Fitting a nanobody to a Paenibacillaceae receiver domain

An aspartate on a helix sits amid this binding site, with leucines further along the helix and loops alongside. The target is a cyclic-phosphate processing receiver domain-containing protein from Paenibacillaceae, possibly one domain of it. All structures and binding changes here come from computer prediction, not laboratory measurement.

Target: MYLFMDDYRPCPPGFKLARDADECLLLLHENPISILSLDYDLGPGQPTGKDVAAAIAGKRLYPREIYLHSSSPEGRRAMYELLYANKPEGVTVHNGPIPEERMREIRKGSER

Starting nanobody: EVQLVESGGGLVQAGGSLGLSCSASGLTFSLHSMGWYRQAPGKQREFVARINSNDYIRYADTVKGRFTISRDNAKNTVYLQMNSLKPEDTAVYYCSSIDRDFNIYWGQGTLVTVSS

Structure prediction before any mutation:
């Protein structure tokens, strides 16, 4: 399963959407997630992507690949440093969004 | 220890209304994010609504404008008012609770059947 956490952006084709931290962590807990893309800012009164990153690390809920699509450079750095410092072997943490070519590949797979 | 008990399910005609409630025990209710999920036969469980501990609310797009979630922290109860019901809303409805450490608790579910 591919998971996209964002509070208002359109969900990319081929991804499941999580609109808040609670939904994201529920899906991570109950499903095998291979690709996760995180935002930092989830709106007023909400936990942030850093809180999700901390829970992933503390509960050992790492997907195989993590991307960070935050428009906040400080928020993206905070998530990256926390996730990278605690990552298991075989996990890749990217300090940026999913590349367009990778997104195109994922879209093709979902159209089957 | 943590217990979530749903009630209010039943049979209702399309276009009708139904109110669900979920009573919680064994937890500090005001600190939990409370929600509703549903599962139709042969389908995966899907998100319906959530009200977090700061009273911020989210709905699934399929229920916006028809369903209303609310909570009463004094009664340790979360509610789901369902209006303009459709046959597609037929499912087992589950109460969820998520604590500050993102531990997840589920009720046993209550069946809602919407006849055409």
């Amino acid at each position: 399963m591919y998971l996209f956490m964002d509070d208002y952006r359109p969900c990319p084709p081929g991804f499941k959407l999580a609109r808040d931290a609670d939904e994201c962590l529920l899906l991570l807990h109950e499903n095998p997630i291979s690709i996760l893309s995180l935002d930092y800012d989830l709106g007023p009164g909400q936990p942030t992507g850093k809180d999700v990153a901390a829970a992933i690390a503390g509960k050992r809920l790492y997907p195989r690949e993590i991307y960070l699509h935050s428009s906040s450079p400080e928020g993206r750095r905070a998530m990256y440093e926390l996730l990278y410092a605690n990552k298991p072997e075989g996990v890749t943490v990217h300090n940026g969004p999913i590349p367009e070519e990778r997104m195109r590949e994922i879209r093709k797979g979902s159209e089957r | 220890e943590v217990q979530l008990v749903e009630s209010g399910g039943g049979l209702v005609q399309a276009g009708g209304s139904l109110g669900l409630s979920c009573s919680a025990s064994g937890l500090t209710f005001s600190l939990h994010s409370m929600g509703w999920y549903r599962q139709a036969p042969g389908k995966q469980r899907e998100f319906v609504a959530r009200i977090n501990s700061n009273d911020y609310i989210r709905y699934a797009d399929t229920v916006k404008g028809r369903f209303t979630i609310s909570r009463d922290n004094a009664k340790n109860t979360v509610y789901l008012q369902m209006n303009s019901l459709k046959p597609e809303d037929t499912a087992v409805y589950y109460c969820s609770s998520i604590d500050r450490d993102f531990n997840i608790y589920w009720g046993q579910g209550t069946l809602v059947t919407v006849s055409s």

Numbering runs sequentially along each chain rather than by an antibody scheme. Mutations are always in the binder, and each candidate is compared with the parent, the best design so far.

1. In CDR2, Arg50 forms salt bridges with target Asp20 and Asp22, Asn54 hydrogen-bonds to the target's Gly45 backbone, and Tyr56 rests on target Pro44 and Gly45. Does Arg50→Asn + Asn54→Gln + Tyr56→Asn bring a gain, a loss or no real change? Result: A predicted loss. The candidate cannot be placed reliably. Removing a positive charge and a ring may both matter, but the effects are inseparable.

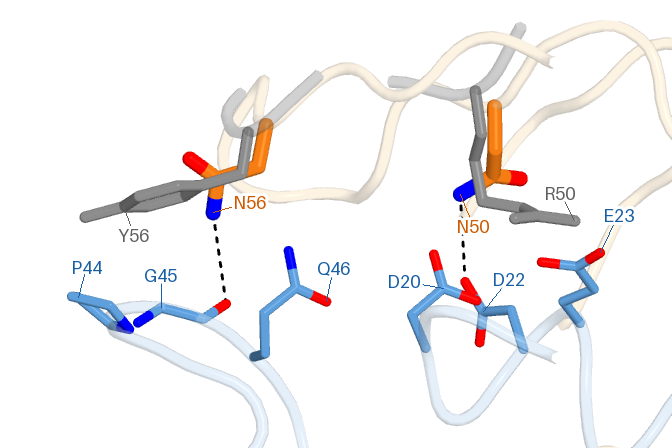
Arg50→Asn and Tyr56→Asn near target Asp20, Asp22, Pro44 and Gly45, with old side chains gray, new ones orange and target residues blue. Throughout, dashed lines are the polar contacts of just the one model drawn; the text follows the consensus of the predictions, so the two can differ.

2. Ser33 in CDR1 hydrogen-bonds to target Asp22. In CDR3, Phe102 lies against target Ala21, Asp22, Leu25 and Pro47, and Ile104 against Leu26. Does Ser33→Asn + Phe102→Asn + Ile104→Leu reduce affinity? Result: Yes, predicted affinity falls. No dependable complex emerges. Small, polar asparagine seems a poor replacement for the ring, though the other mutations may contribute.

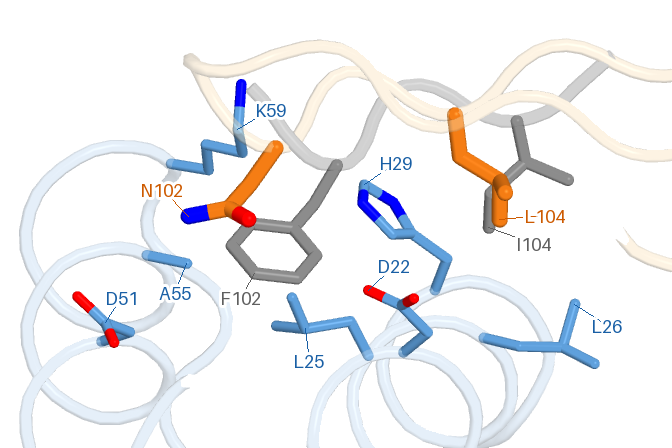
Phe102→Asn and Ile104→Leu beside target Asp22, Leu25 and Leu26.

3. Arg58 in CDR2 lies against target Arg19 and Asp20, forming a salt bridge with the latter. Would Arg58→Ala strengthen the grip? Result: No, the modelled grip weakens. The binding position becomes uncertain, probably because alanine has neither the reach nor the charge to hold Asp20.

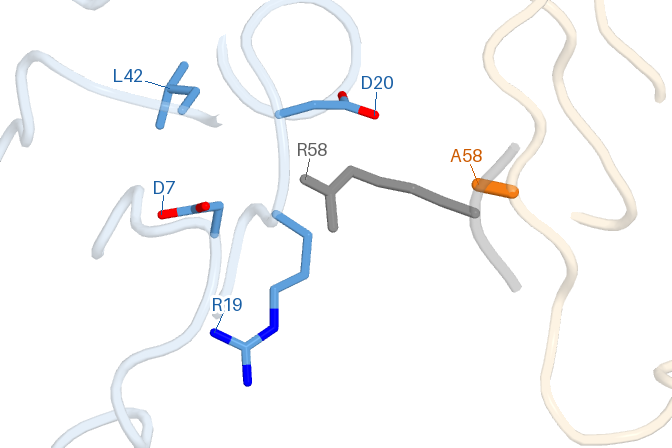
Arg58→Ala near target Arg19 and Asp20.

4. Would Arg50→His, replacing the arginine that bridges target Asp20 and Asp22, hurt binding? Result: Yes, weaker binding is expected. The prediction settles on no clear arrangement. Histidine is shorter and mostly uncharged at neutral pH, which likely suits this acidic pair poorly.

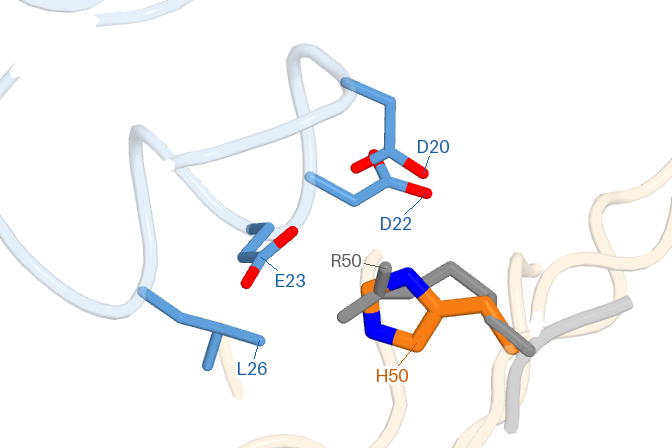
Arg50→His facing target Asp20 and Asp22.

5. Asp101 in CDR3 hydrogen-bonds to target Lys59 through its own backbone. Is the Asp101→Gly candidate a better binder than the parent? Result: No, they are predicted to be on par, and the parent stays. Glycine keeps the backbone bond, suggesting that the side chain adds little.

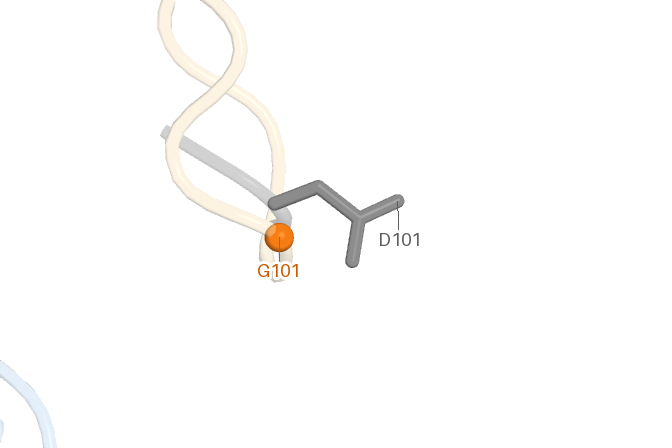
Asp101→Gly, with no target residue close enough to draw.

6. His32 in CDR1 has no steady target contact, while in CDR3 Ile98 touches target Asp22 and Asn103 hydrogen-bonds to target Lys59. Is His32→Asn + Ile98→Phe + Asn103→Asp better, worse or a tie? Result: Far better by prediction, and it becomes the parent. Phe98 covers Leu26 as well as Asp22, Asp103 forms a salt bridge with Lys59, and Asn32 still makes no lasting contact. Broader packing and charge pairing are both plausible contributors.

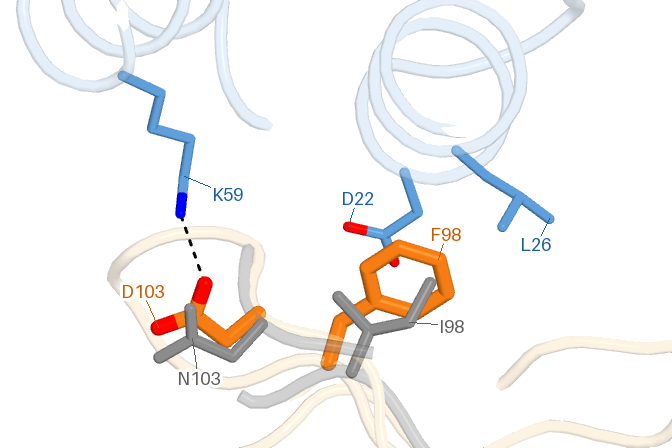
Ile98→Phe and Asn103→Asp with target Asp22, Leu26 and Lys59.

7. Arg100 in CDR3 has no stable partner on the target. Does Arg100→Pro give a gain, a loss or no real change? Result: A predicted gain, carried forward. Proline finds no partner either, and Arg58 stops packing against target Asp20 while keeping the salt bridge. The contacts do not explain the gain, though proline might stiffen the loop favorably.

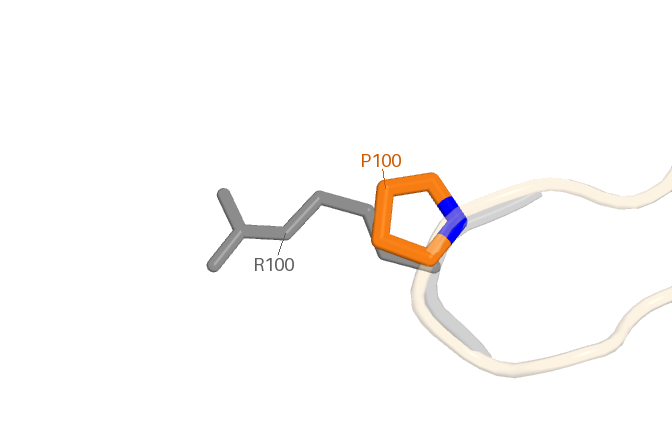
Arg100→Pro, with no target residue within drawing distance.

8. Asn54 bonds to the target's Gly45 backbone, Phe98 covers target Asp22 and Leu26, and Asp103 pairs with target Lys59. Does Asn54→Ser + Phe98→Ile + Asp103→Glu lower affinity? Result: Yes, computed affinity drops sharply. The complex is too uncertain to read. Restoring isoleucine plausibly gives up the ring's reach to Leu26, but that mutation is not isolated.

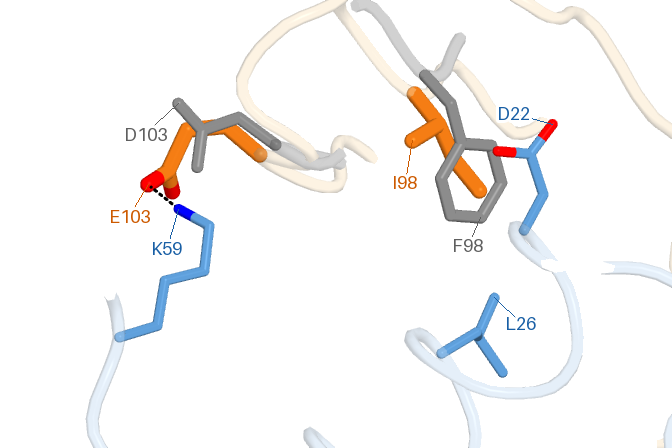
Phe98→Ile and Asp103→Glu near target Asp22, Leu26 and Lys59.

9. Asn52 in CDR2 hydrogen-bonds to the target's Gly45 backbone, Tyr56 lies on target Pro44 and Gly45, and Arg58 meets target Arg19 and Asp20. Would Asn52→Gln + Tyr56→Val + Arg58→Trp tighten the grip? Result: No, it is predicted to loosen greatly. No trustworthy placement appears. Tryptophan cannot supply the salt bridge to Asp20, and the other mutations may disturb the fit along the target's loop.

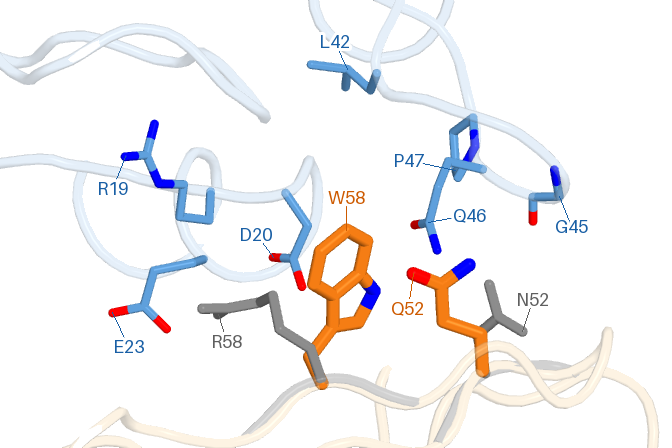
Arg58→Trp and Asn52→Gln, laid onto the parent's pose, near target Arg19, Asp20 and Gly45.

10. Tyr56 contacts target Pro44 and Gly45, Phe98 contacts Asp22 and Leu26, and Phe102 now spans target Ala21, Asp22, Leu25, Pro47, Asp51 and Ala55. Would Tyr56→Leu + Phe98→Trp + Phe102→His hurt binding? Result: Yes, modelled binding is much weaker. The docking is unreliable. Tryptophan may be too bulky, histidine too polar or leucine a poor stand-in for a flat ring.

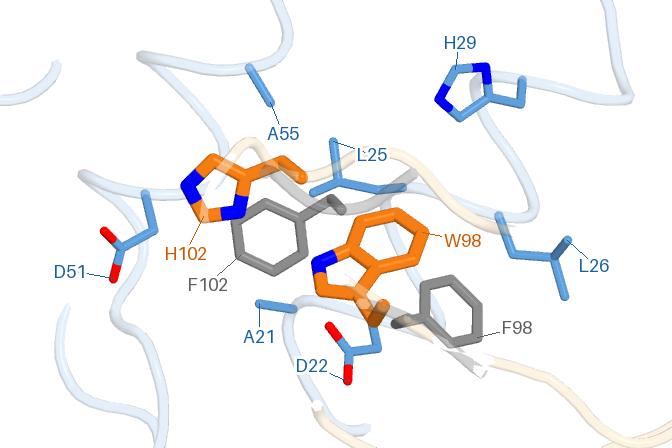
Phe102→His and Phe98→Trp among target Ala21, Asp22, Leu25 and Leu26.

11. Asn54 bonds to the target's Gly45 backbone, its neighbor Asp55 has no steady contact, and Asp103 pairs with target Lys59. Does Asn54→Lys + Asp55→Gly + Asp103→Asn make a better binder? Result: Yes, it is the better binder in the prediction and becomes the parent. Lys54 rests against Gly45, Gly55 stays free of the target, and Asn103 hydrogen-bonds to Lys59, so that salt bridge appears dispensable. A more positive CDR2 may suit the acidic site, but no mutation can be credited alone.

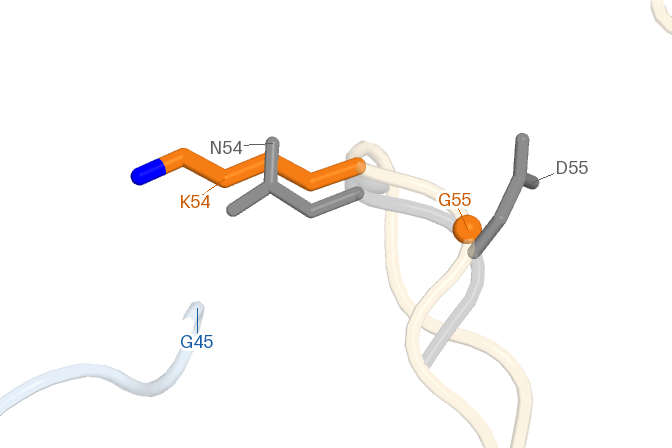
Asn54→Lys and Asp55→Gly next to target Gly45.

12. Asp101 still holds target Lys59 through its backbone. Is Asp101→Glu better, worse or a tie? Result: A predicted tie, leaving the parent in place. The same bond persists, as with glycine, again suggesting that the backbone does the work.

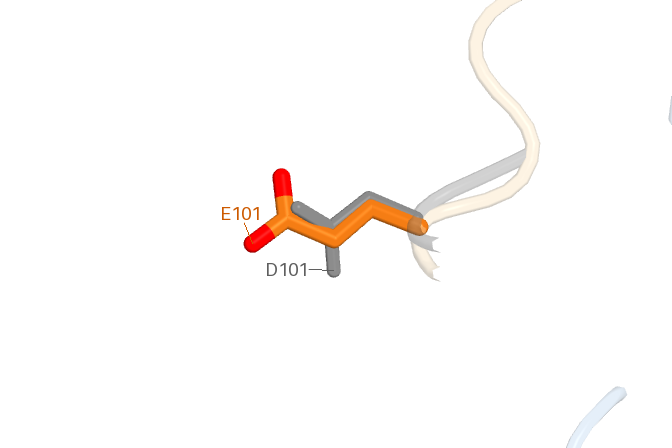
Asp101→Glu, with no target residue near enough to show.

13. Arg50 still bridges target Asp20 and Asp22 and packs against Asp22. Is Arg50→Ala a gain, a loss or no real change? Result: A large predicted loss. The binder has no well-defined position. Together with the histidine candidate, this suggests that the aspartates need a long, positive partner.

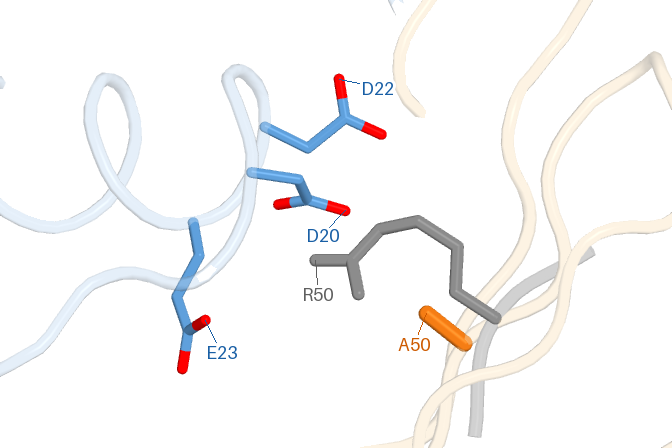
Arg50→Ala opposite target Asp20 and Asp22.

14. Phe98 lies across target Asp22 and Leu26. Does Phe98→Tyr, which adds a hydroxyl, reduce affinity? Result: Yes, expected affinity falls steeply. Tyr98 hydrogen-bonds to the backbone of both residues but packs only on Asp22. Phe102 loses target Asp22 and Ala55, and Ile104 loses Leu26. Accommodating the hydroxyl apparently disrupts packing worth more than the new bonds.

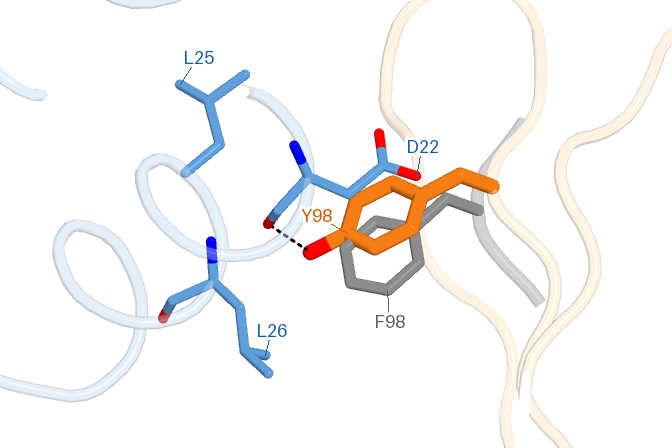
Phe98→Tyr against target Asp22, Leu25 and Leu26.

15. Phe98 and Ile104 both touch target Leu26, Phe98 also meets Asp22, and Asp101's backbone bonds to target Lys59. Would Phe98→Tyr + Asp101→Glu + Ile104→Trp strengthen the grip? Result: No, the computed grip is far weaker. No credible complex forms. Given the single mutations, tyrosine is a likelier cause than glutamate, while tryptophan's share is unknown.

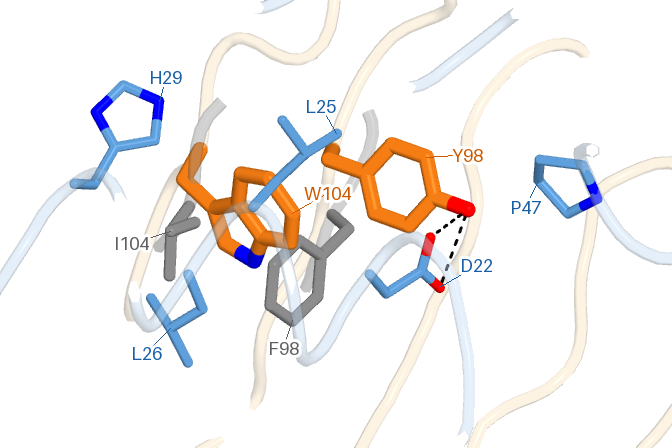
Phe98→Tyr and Ile104→Trp around target Asp22, Leu25 and Leu26.

16. Arg50 pairs with target Asp20 and Asp22, Tyr56 covers target Pro44 and Gly45, and Arg58 meets target Arg19 and Asp20. Would Arg50→Asn + Tyr56→Val + Arg58→Gln hurt binding? Result: Yes, predicted binding weakens greatly. Asn50 hydrogen-bonds to both aspartates, Val56 lies on Gly45 and Gln46, and Gln58 only grazes the target. Binder Phe47 gains contact with target Glu23 and Asn52 bonds to Gln46, while Phe102 loses Asp22. Neutral contacts seem unable to replace the salt bridges, though losing tyrosine may also count.

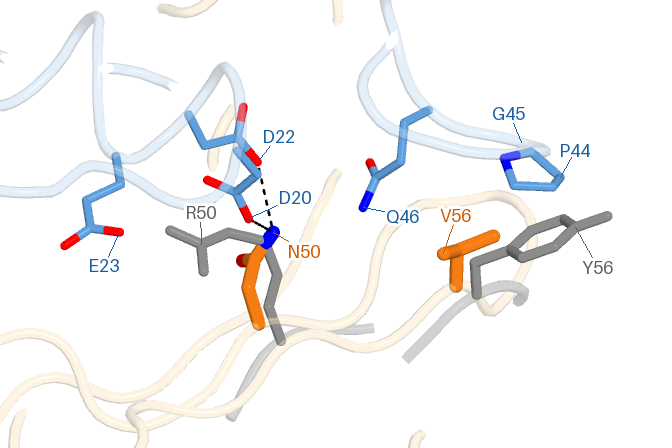
Arg50→Asn and Tyr56→Val near target Asp20, Asp22, Gly45 and Gln46.

17. Tyr56 rests on target Pro44 and Gly45, Phe98 on Asp22 and Leu26, and Phe102 on the patch around target Leu25 and Pro47. Is Tyr56→Met + Phe98→Asn + Phe102→Gly a better binder? Result: No, it is predicted to be far poorer. Its placement is unresolved, probably because removing these rings strips away much of the packing surface.

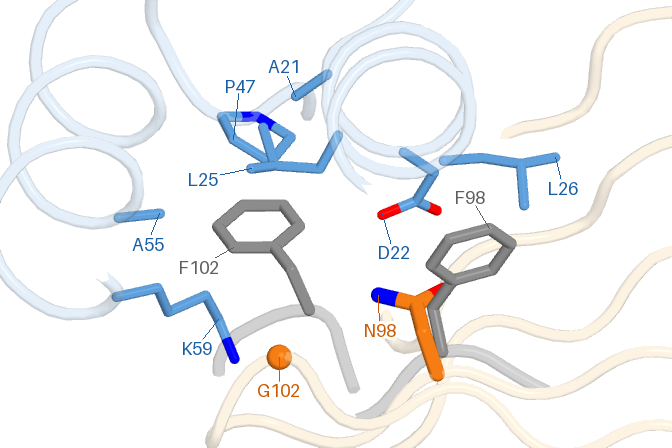
Phe102→Gly and Phe98→Asn, overlaid on the parent's pose, near target Asp22, Leu25, Leu26 and Pro47.

The best design is candidate 11, carrying His32→Asn + Asn54→Lys + Asp55→Gly + Ile98→Phe + Arg100→Pro. It is predicted to bind far better than the start, with a confidently modelled interface.

Final nanobody: EVQLVESGGGLVQAGGSLGLSCSASGLTFSLNSMGWYRQAPGKQREFVARINSKGYIRYADTVKGRFTISRDNAKNTVYLQMNSLKPEDTAVYYCSSFDPDFNIYWGQGTLVTVSS

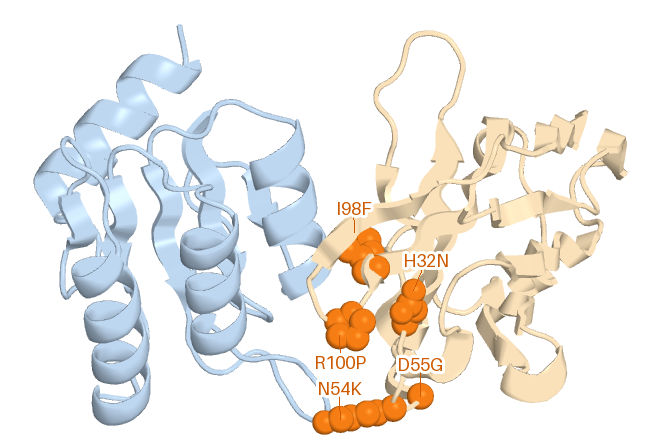
The final complex, with the target pale blue, the binder pale orange and side chains that differ from the start as orange spheres.

What does this target want? The predictions favor long, positive side chains facing its Asp20 and Asp22, supplied by binder Arg50 and Arg58. They favor nonpolar packing along the helix, with Phe98 over target Asp22 and Leu26, Phe102 around Leu25 and Pro47, and Ile104 joining framework Tyr37 and Trp106 on Leu26. Binder Asn52, Lys54 and Tyr56 line the target's loop at Pro44 and Gly45, Ser33 bonds to Asp22, and framework Arg45 pairs with target Glu30.

Proline is favored over arginine at binder position 100. Position 101 tolerates glycine or glutamate, and neutral Asn103 suffices for target Lys59. The predictions argue against replacing Arg50 or Arg58 with neutral residues, or adding a hydroxyl to Phe98. Keeping Tyr56 and Phe102 also looks prudent, although they change only alongside other mutations.